# Editing a minibinder against a GCN5-related N-acetyltransferase

The target is a GCN5-related N-acetyltransferase from Pseudomonadota.

Target sequence: MLSKVTIQQVTWQEAENELRAVRTPVFIEEQFVTPEFEWDEIDASAVHLLATYENQPIACLRIIHYQKIGRMAVIKQWRGVGLGAALLQKAISICKERGSKSIYLSAQTHAIHFYQKAGFKQISDEYCDVNIPHVDMRLDL

Starting binder: REYNYYPDEENREEYEEFLEELKEFHEEQQEKLKSGEITEEESKEAFREFYRKFHEKIERKYQ

Predicted structure:
Amino acid sequence: MLSKVTIQQVTWQEAENELRAVRTPVFIEEQFVTPEFEWDEIDASAVHLLATYENQPIACLRIIHYQKIGRMAVIKQWRGVGLGAALLQKAISICKERGSKSIYLSAQTHAIHFYQKAGFKQISDEYCDVNIPHVDMRLDL
Amino acid sequence: REYNYYPDEENREEYEEFLEELKEFHEEQQEKLKSGEITEEESKEAFREFYRKFHEKIERKYQ
Repeated sequence: MLSKVTIQQVTWQEAENELRAVRTPVFIEEQFVTPEFEWDEIDASAVHLLATYENQPIACLRIIHYQKIGRMAVIKQWRGVGLGAALLQKAISICKERGSKSIYLSAQTHAIHFYQKAGFKQISDEYCDVNIPHVDMRLDL
Repeated sequence: REYNYYPDEENREEYEEFLEELKEFHEEQQEKLKSGEITEEESKEAFREFYRKFHEKIERKYQ
């Protein structure tokens, strides 16, 4: 199944509709993030990764200044097959190729172990963002 | 704001159950907000605690 998945680096201008098609069900519909918090100005300048299967958008993330990963999402039907890990590794590779020394992200607390397996370490106490508890995490490259 | 979402493969089943519970919880919270039983701030705190309980459940697996 993953061998037929395409992961592409895209701009917001190229793929806004596809990125919205992934992020809306994941963050707004499942996690009840309000649209005003989900959609911000950062998208226009961020590097985006978009995963597709037979032209269907199935997962995404964004990279800010090659140092920060955000908005990682995988649609329900595609969870549990390693797609999130594949996206994360692609993002790490891109940041490393650009010369970054560290990568940062904000992890929902129930997902800390997922990021720890990729080598991220927690660097903050818990805080709430969009009414969900989070911690900051860092990966040294 | 740079929140991320990805269920751990080891915890996919638990996370899917959590999402179903979260949907029911959200519906209950919306009814209480509509009736005035709770305020928006009370609802936000209830959501934060709902997620914390799930985190504790997952953490017990790694202890």

All structures and binding outcomes here are computed predictions, and none has been measured.

## 1. p.His55Arg

In the binder's second helix, His55 rests against target Thr109 and His110 and hydrogen-bonds to the Thr109 backbone. The arginine mutant comes out ahead in the prediction and becomes the working design. It keeps the packing but loses the hydrogen bond, so the contacts don't explain the gain.

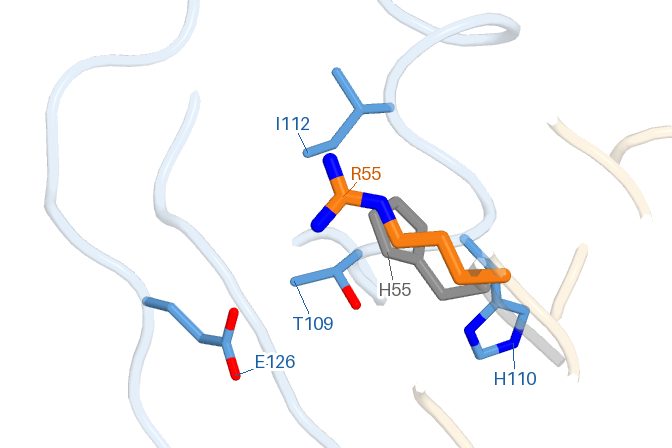
Position 55, with the old histidine in gray, the new arginine in orange and target Thr109, His110, Ile112 and Glu126 in blue. Each close-up shows one of several predicted models, with close polar atoms joined by dashes; a bond that most other predictions lack is treated as absent in the text.

## 2. p.Tyr5Ala, p.Tyr51Trp, p.Arg55His

Tyr5, in the binder's N-terminal loop, touches target Phe27, Met72, Ala73 and Val74. In the second helix, Tyr51 meets target His110, Ile132 and Pro133, and Arg55 meets Thr109 and His110.

Predicted affinity rises, and all three edits enter the working design. Ala5 keeps the Phe27 contact and a backbone hydrogen bond with target Met72, Trp51 additionally reaches target Gln31, and His55 regains its hydrogen bond. A less crowded loop and a broader ring may both help, but their contributions can't be separated.

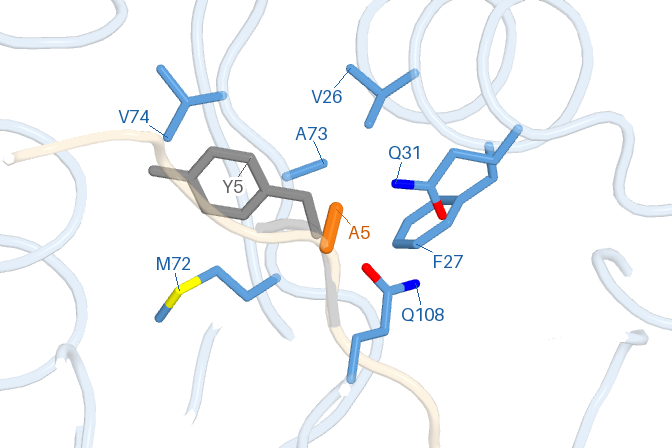
p.Tyr5Ala among target Val26, Phe27, Met72, Ala73 and Val74.

## 3. p.Tyr6Ala

The binder's loop residue Tyr6 lies against target His110, Ala111 and Phe114. Predicted binding is essentially unchanged, so Tyr6 stays. Alanine touches target Met72 and Phe114, while binder Pro7 shifts toward target Arg79. The loop seems able to resettle without the ring.

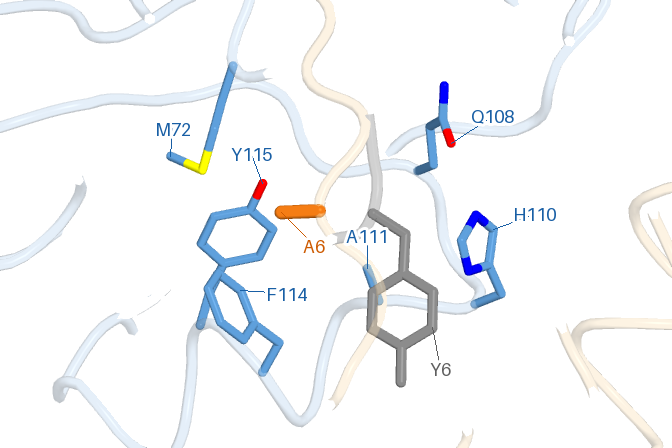
p.Tyr6Ala near target Met72, His110, Ala111 and Phe114.

## 4. p.Asp8Asn, p.Leu19Met, p.Arg52Lys

Binder Asp8 touches target Arg79 and shares a backbone hydrogen bond with Gly80. Leu19, in the first helix, grazes target Glu30 and Arg79, while Arg52, in the second, forms a salt bridge with target Glu126 and touches Pro133.

This mutant is a far poorer predicted binder and is dropped. Asn8 loses the backbone bond, Met19 leans on Glu30, and the shorter Lys52 hardly reaches its partners. The lost polar contacts are plausible causes, though any of the edits could contribute.

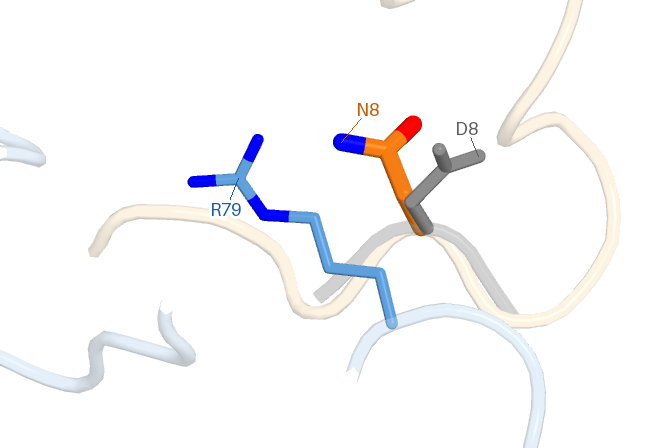
p.Asp8Asn beside target Arg79.

## 5. p.Arg1His, p.Glu10His, p.Arg48Met

Binder Arg1 touches target Phe37, and its backbone bonds to Arg71 and Asp129. Binder Glu10 pairs with target Lys117, and Arg48, in the second helix, lies on target Cys128 and Asn131.

The prediction hardly moves, and the working design stands. His1 keeps only the Arg71 bond, His10 loses the salt bridge, and Met48 extends to target Ile132 and Pro133. Either these contacts matter little or the gains offset the losses.

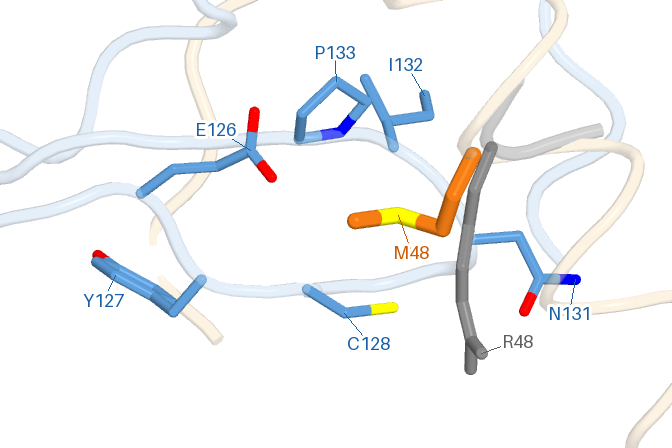
p.Arg48Met with target Cys128, Asn131, Ile132 and Pro133.

## 6. p.Glu9Met, p.Tyr15Phe, p.Leu22Gln

Binder Glu9 hydrogen-bonds to the backbone of target Gly82 and Gly84. In the first helix, Tyr15 bonds to target Gln31 and Leu22 touches target Phe32.

Predicted affinity falls sharply, and the edits are discarded. Met9 now lies on target Gly80 and Phe15 on target His110, both without their hydrogen bonds. Gln22 stays on Phe32 and bonds to the target's Glu30 backbone. A carboxylate suits the exposed backbone NH groups at the start of a helix, so losing Glu9 is a reasonable but untested suspect.

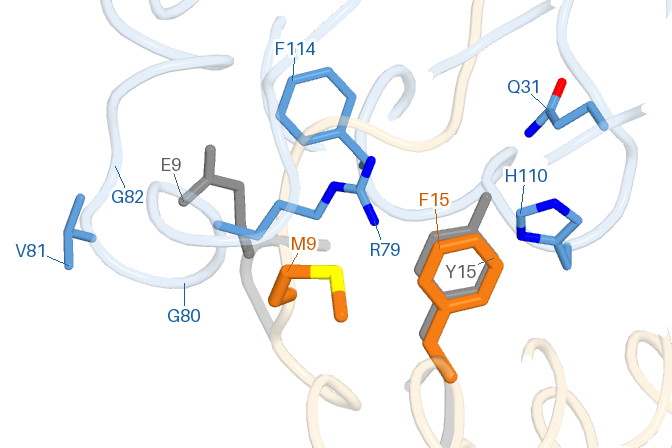
p.Glu9Met and p.Tyr15Phe near target Gln31, Gly80, Gly82 and His110.

## 7. p.His55Arg

Binder His55 again bonds to the target's Thr109 backbone and touches His110, now with Ala5 and Trp51 present. The mutant comes out behind in the prediction, so histidine stays. Arginine gains a salt bridge with target Glu126, but the Thr109 bond goes, as does the one from binder Glu59 to target His113. Mutant 1 lost both bonds too, which suggests that arginine's value depends on the surrounding design.

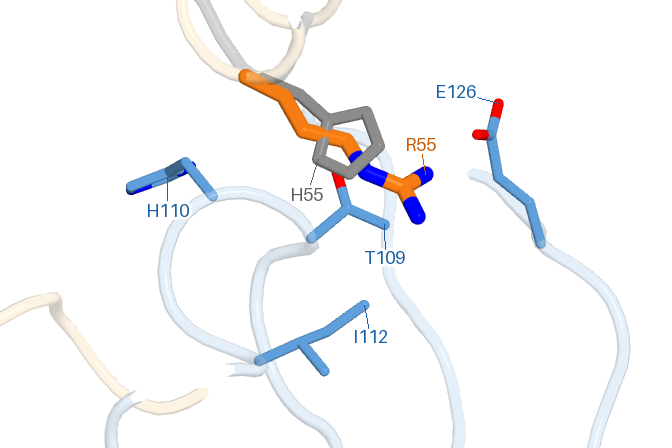
p.His55Arg with target Thr109, His110 and Glu126.

## 8. p.Arg48Ile

Binder Arg48 rests on target Cys128 and Asn131. Isoleucine leaves predicted affinity about level and is not kept. It preserves both contacts and adds target Pro133, suggesting that this site needs no positive charge and gains little from more nonpolar packing.

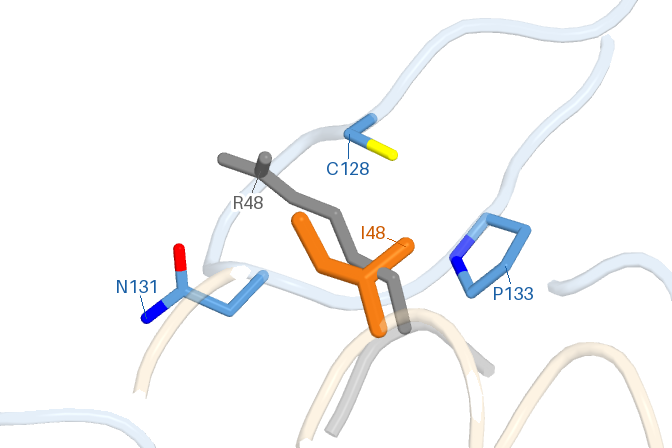
p.Arg48Ile against target Cys128, Asn131 and Pro133.

## 9. p.Glu2Gly, p.Pro7Ile, p.Arg48Ile

Binder Glu2 pairs with target Arg62 and touches Ile64 and Lys68, but also sits near the like-charged Asp40. Binder Pro7 contacts target Met72, Gly84 and Phe114, and Arg48 contacts Cys128 and Asn131.

The mutant and the working design are about even in the prediction, so nothing carries forward. Gly2 only brushes the target, Ile7 adds target Val74, and Ile48 adds Pro133. Losing the salt bridge may be balanced by relief from Asp40 or by the added packing.

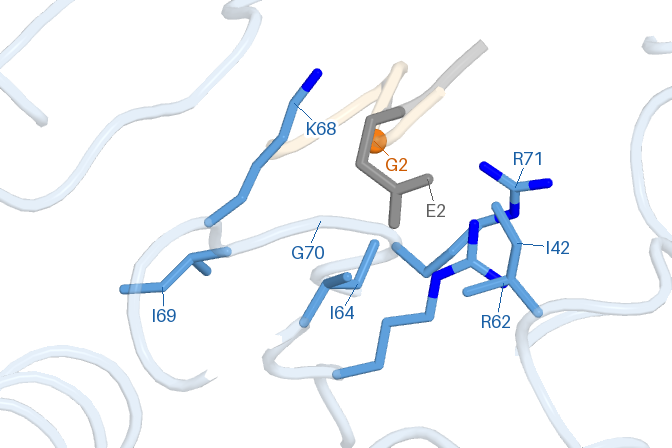
p.Glu2Gly near target Arg62, Ile64 and Lys68.

## 10. p.Arg12Ile

Arg12, in the binder's first helix, lies along target Arg79 and bonds to its backbone. Predicted binding holds steady, and the working design keeps arginine. Isoleucine touches target Arg79 and Gly80, so nonpolar contact can apparently stand in for the hydrogen bond.

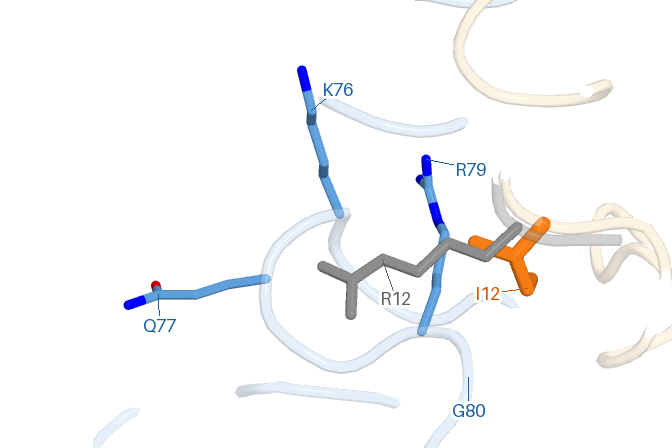
p.Arg12Ile beside target Arg79 and Gly80.

## 11. p.Glu2Phe, p.Glu16Asp, p.Leu22Ile

Binder Glu2 pairs with target Arg62. In the first helix, Glu16 pairs with target Arg79 and touches Lys76, while Leu22 meets target Phe32.

This mutant is predicted to bind more weakly and is set aside. Phe2 lies on target Ile64 and Lys68, Ile22 keeps Phe32, and the shorter Asp16 loses its salt bridge. Binder Tyr3 also loses its bonds to the backbone of target Phe37 and Glu38. Since Arg62 pairing was expendable in mutant 9, the changes at Tyr3 and position 16 look the likelier causes.

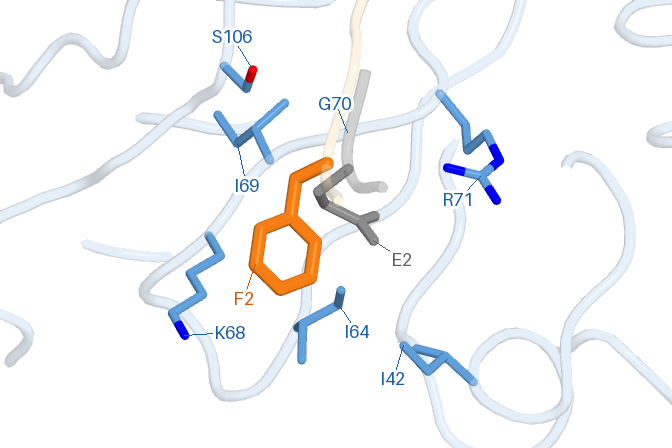
p.Glu2Phe near target Ile64, Lys68 and Arg71.

## 12. p.Phe54Met

Phe54, in the binder's second helix, sits against target His110. Predicted affinity falls, and phenylalanine stays. Methionine still touches His110, but a flexible chain may support the histidine, or the binder's own core, less well than a flat nonpolar ring.

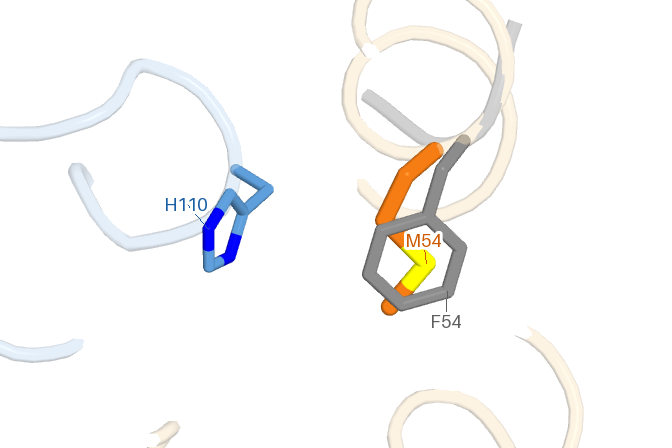
p.Phe54Met against target His110.

## 13. p.Ala5Met

Binder Ala5 touches target Phe27 and shares a backbone bond with Met72. The mutant is a poorer predicted binder and is not adopted. Methionine adds target Val26, Ala73 and Arg79, yet neighboring binder Asn4 loses its bonds to target Arg71 and Gln108. The extra bulk probably nudges the loop out of position.

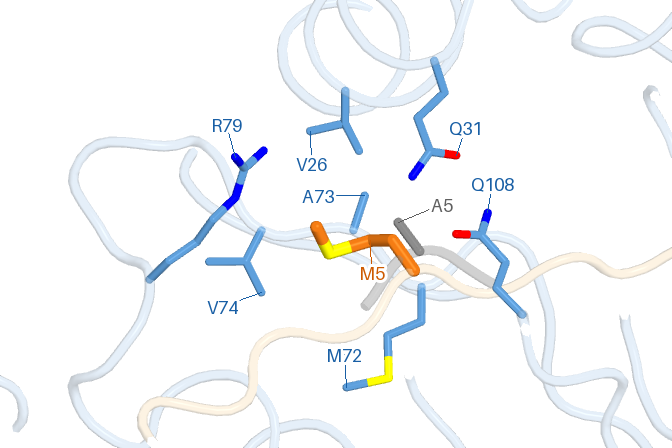
p.Ala5Met among target Val26, Met72, Ala73 and Arg79.

## 14. p.Leu19Arg

Binder Leu19 makes only glancing contact with target Glu30 and Arg79. The mutant comes out far behind in the prediction, so leucine remains. Arginine reaches Glu30 but brings positive charge close to target Lys76 and Arg79, and binder Tyr6 and Pro7 lose some packing. Repulsion may compound the loss of a well-fitting leucine.

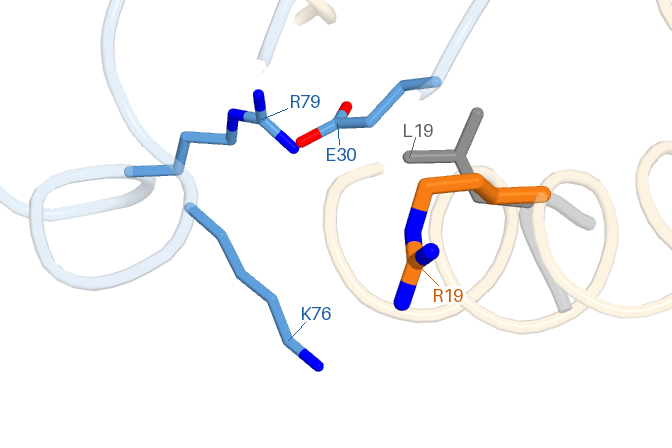
p.Leu19Arg near target Glu30, Lys76 and Arg79.

## 15. p.Ala5Phe, p.Asp8Ile, p.Tyr62Gln

Binder Ala5 touches target Phe27, Asp8 contacts target Arg79 and Gly80, and Tyr62, ending the second helix, rests on target His113.

Predicted binding is much weaker, and the working design is unchanged. Phe5 spreads to target Val26, Gln31 and Gln108, Ile8 loses the Gly80 backbone bond, and Gln62 bonds to His113. Binder Tyr3 and Asn4 each lose hydrogen bonding. This echoes the apparent crowding in mutant 13 and the Asp8 loss in mutant 4, without isolating either.

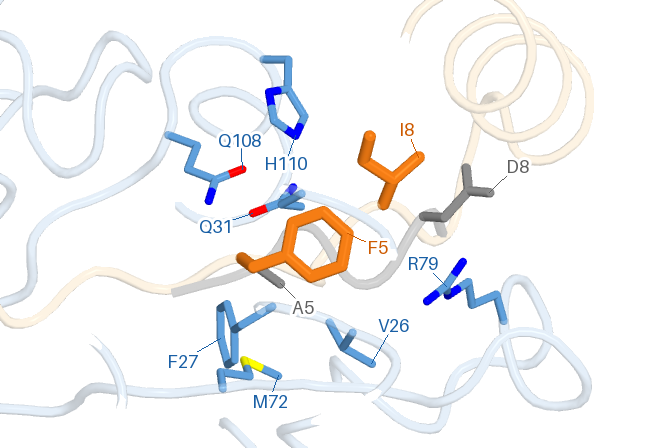
p.Ala5Phe and p.Asp8Ile near target Val26, Phe27, Gln31, Arg79 and Gln108.

## 16. p.Glu10Pro, p.Lys23Ser, p.Phe54Tyr

Binder Glu10 pairs with target Lys117, Lys23 in the first helix skims target Phe32, and Phe54 meets target His110.

Predicted affinity drops, and none of the edits is kept. Pro10 has no stable target contact and Ser23 still skims Phe32. Tyr54 stays on His110, though binder His55 slips off it. The Lys117 pairing was lost harmlessly in mutant 5, so proline's rigidity or the added hydroxyl at 54 may matter more.

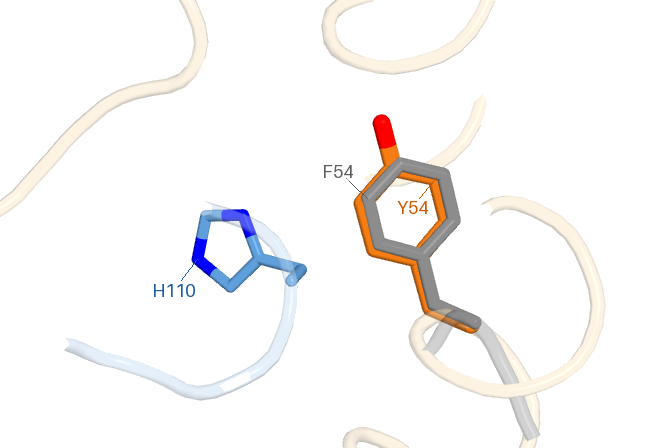
p.Phe54Tyr against target His110.

## 17. p.Arg12Ala, p.His55Arg, p.Tyr62His

Binder Arg12 bonds to the target's Arg79 backbone, His55 bonds to the Thr109 backbone, and Tyr62 touches target His113.

The prediction puts this mutant behind the working design, which stands. Ala12 scarcely reaches the target, His62 loses steady contact, and Arg55 again trades its hydrogen bond for a salt bridge with target Glu126. Given mutant 7, Arg55 alone could account for the decline.

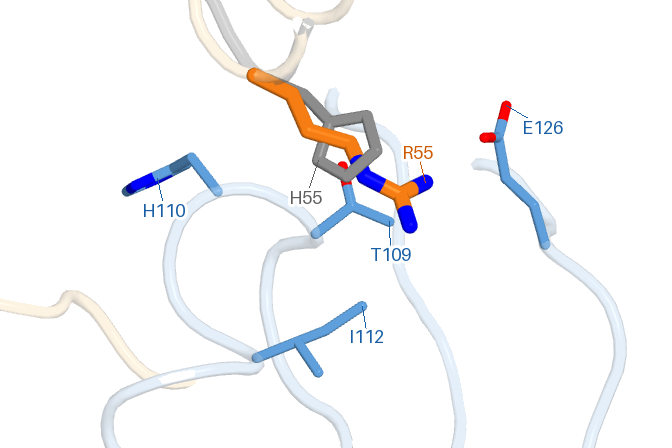
p.His55Arg beside target Thr109, His110 and Glu126.

## 18. p.Leu19Gln

Binder Leu19 sits just within reach of target Glu30 and Arg79. The glutamine mutant is predicted to bind more weakly and is dropped, although it hydrogen-bonds to the Glu30 backbone. Every replacement here adds contact with Glu30 without helping, so leucine's real job may be packing within the binder.

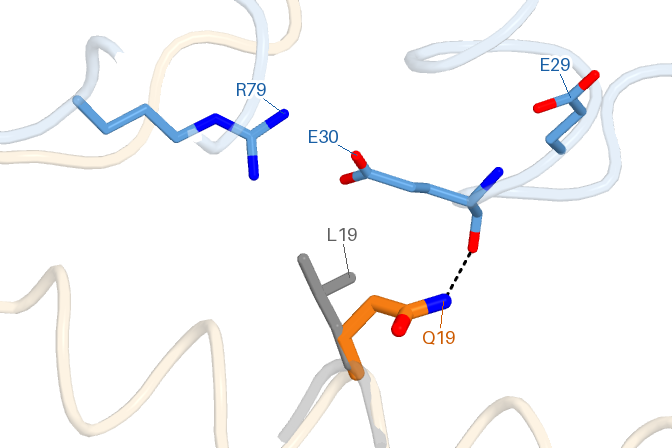
p.Leu19Gln near target Glu29, Glu30 and Arg79.

## 19. p.Glu2Asp

Binder Glu2 pairs with target Arg62 and touches Ile64 and Lys68, near Asp40. Predicted affinity is much the same, so glutamate stays. Aspartate pairs with both target Arg62 and Arg71 and touches Gly70. Together with mutant 9, this suggests that salt bridges here count for little.

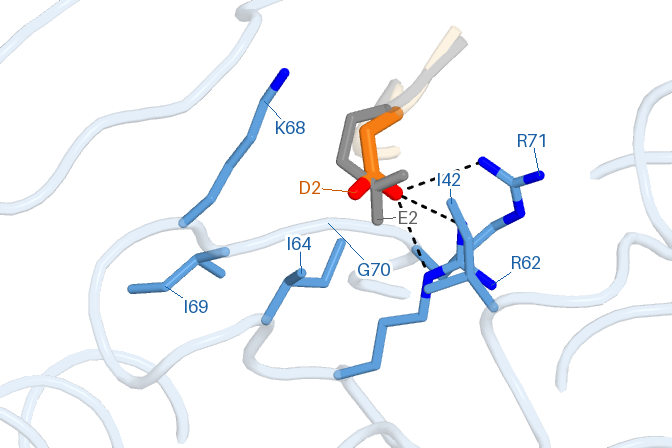
p.Glu2Asp with target Arg62, Gly70 and Arg71.

## What this target wants from a binder

The best design is mutant 2, which differs from the start by p.Tyr5Ala and p.Tyr51Trp. It is predicted to bind far more tightly than the starting binder, and its interface is modelled with confidence.

Final binder: REYNAYPDEENREEYEEFLEELKEFHEEQQEKLKSGEITEEESKEAFREFWRKFHEKIERKYQ

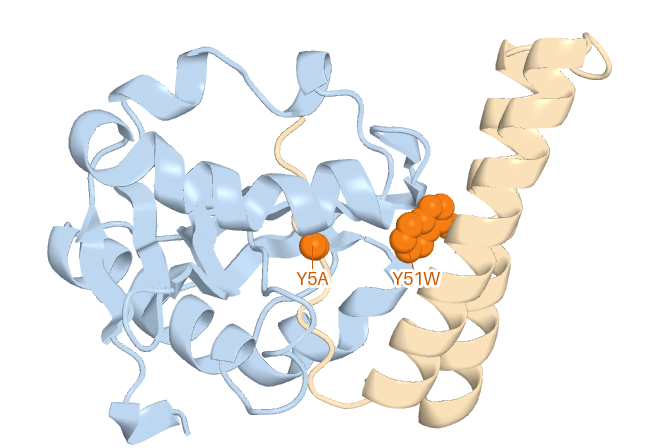
The final complex, with the target pale blue, the binder pale orange and the side chains that differ from the start as orange spheres.

The predictions favor an N-terminal loop held closely by hydrogen bonds. Binder Tyr3 and Asn4, never edited, fasten it to the target around Glu38, Arg71 and Met72, and a small residue at 5 appears to let them settle. Acidic Asp8 and Glu9 look worth keeping beside target Arg79 to Gly84, though they were only changed alongside other edits.

In the binder's helices, the predictions favor Leu19 and a cluster of rings around target His110: Trp51, Phe54 and, in this setting, His55. Combined edits give weaker support to Tyr15, Glu16 and Arg52 as partners for target Gln31, Arg79 and Glu126. Binder positions 1, 2, 6, 7, 10, 12 and 48 each tolerate at least one substitution.

The predictions disfavor bulk at binder position 5, methionine at 54, and polar or especially positive residues at 19. Added contacts alone are a poor guide, since several mutants gain them while predicted affinity stalls or falls.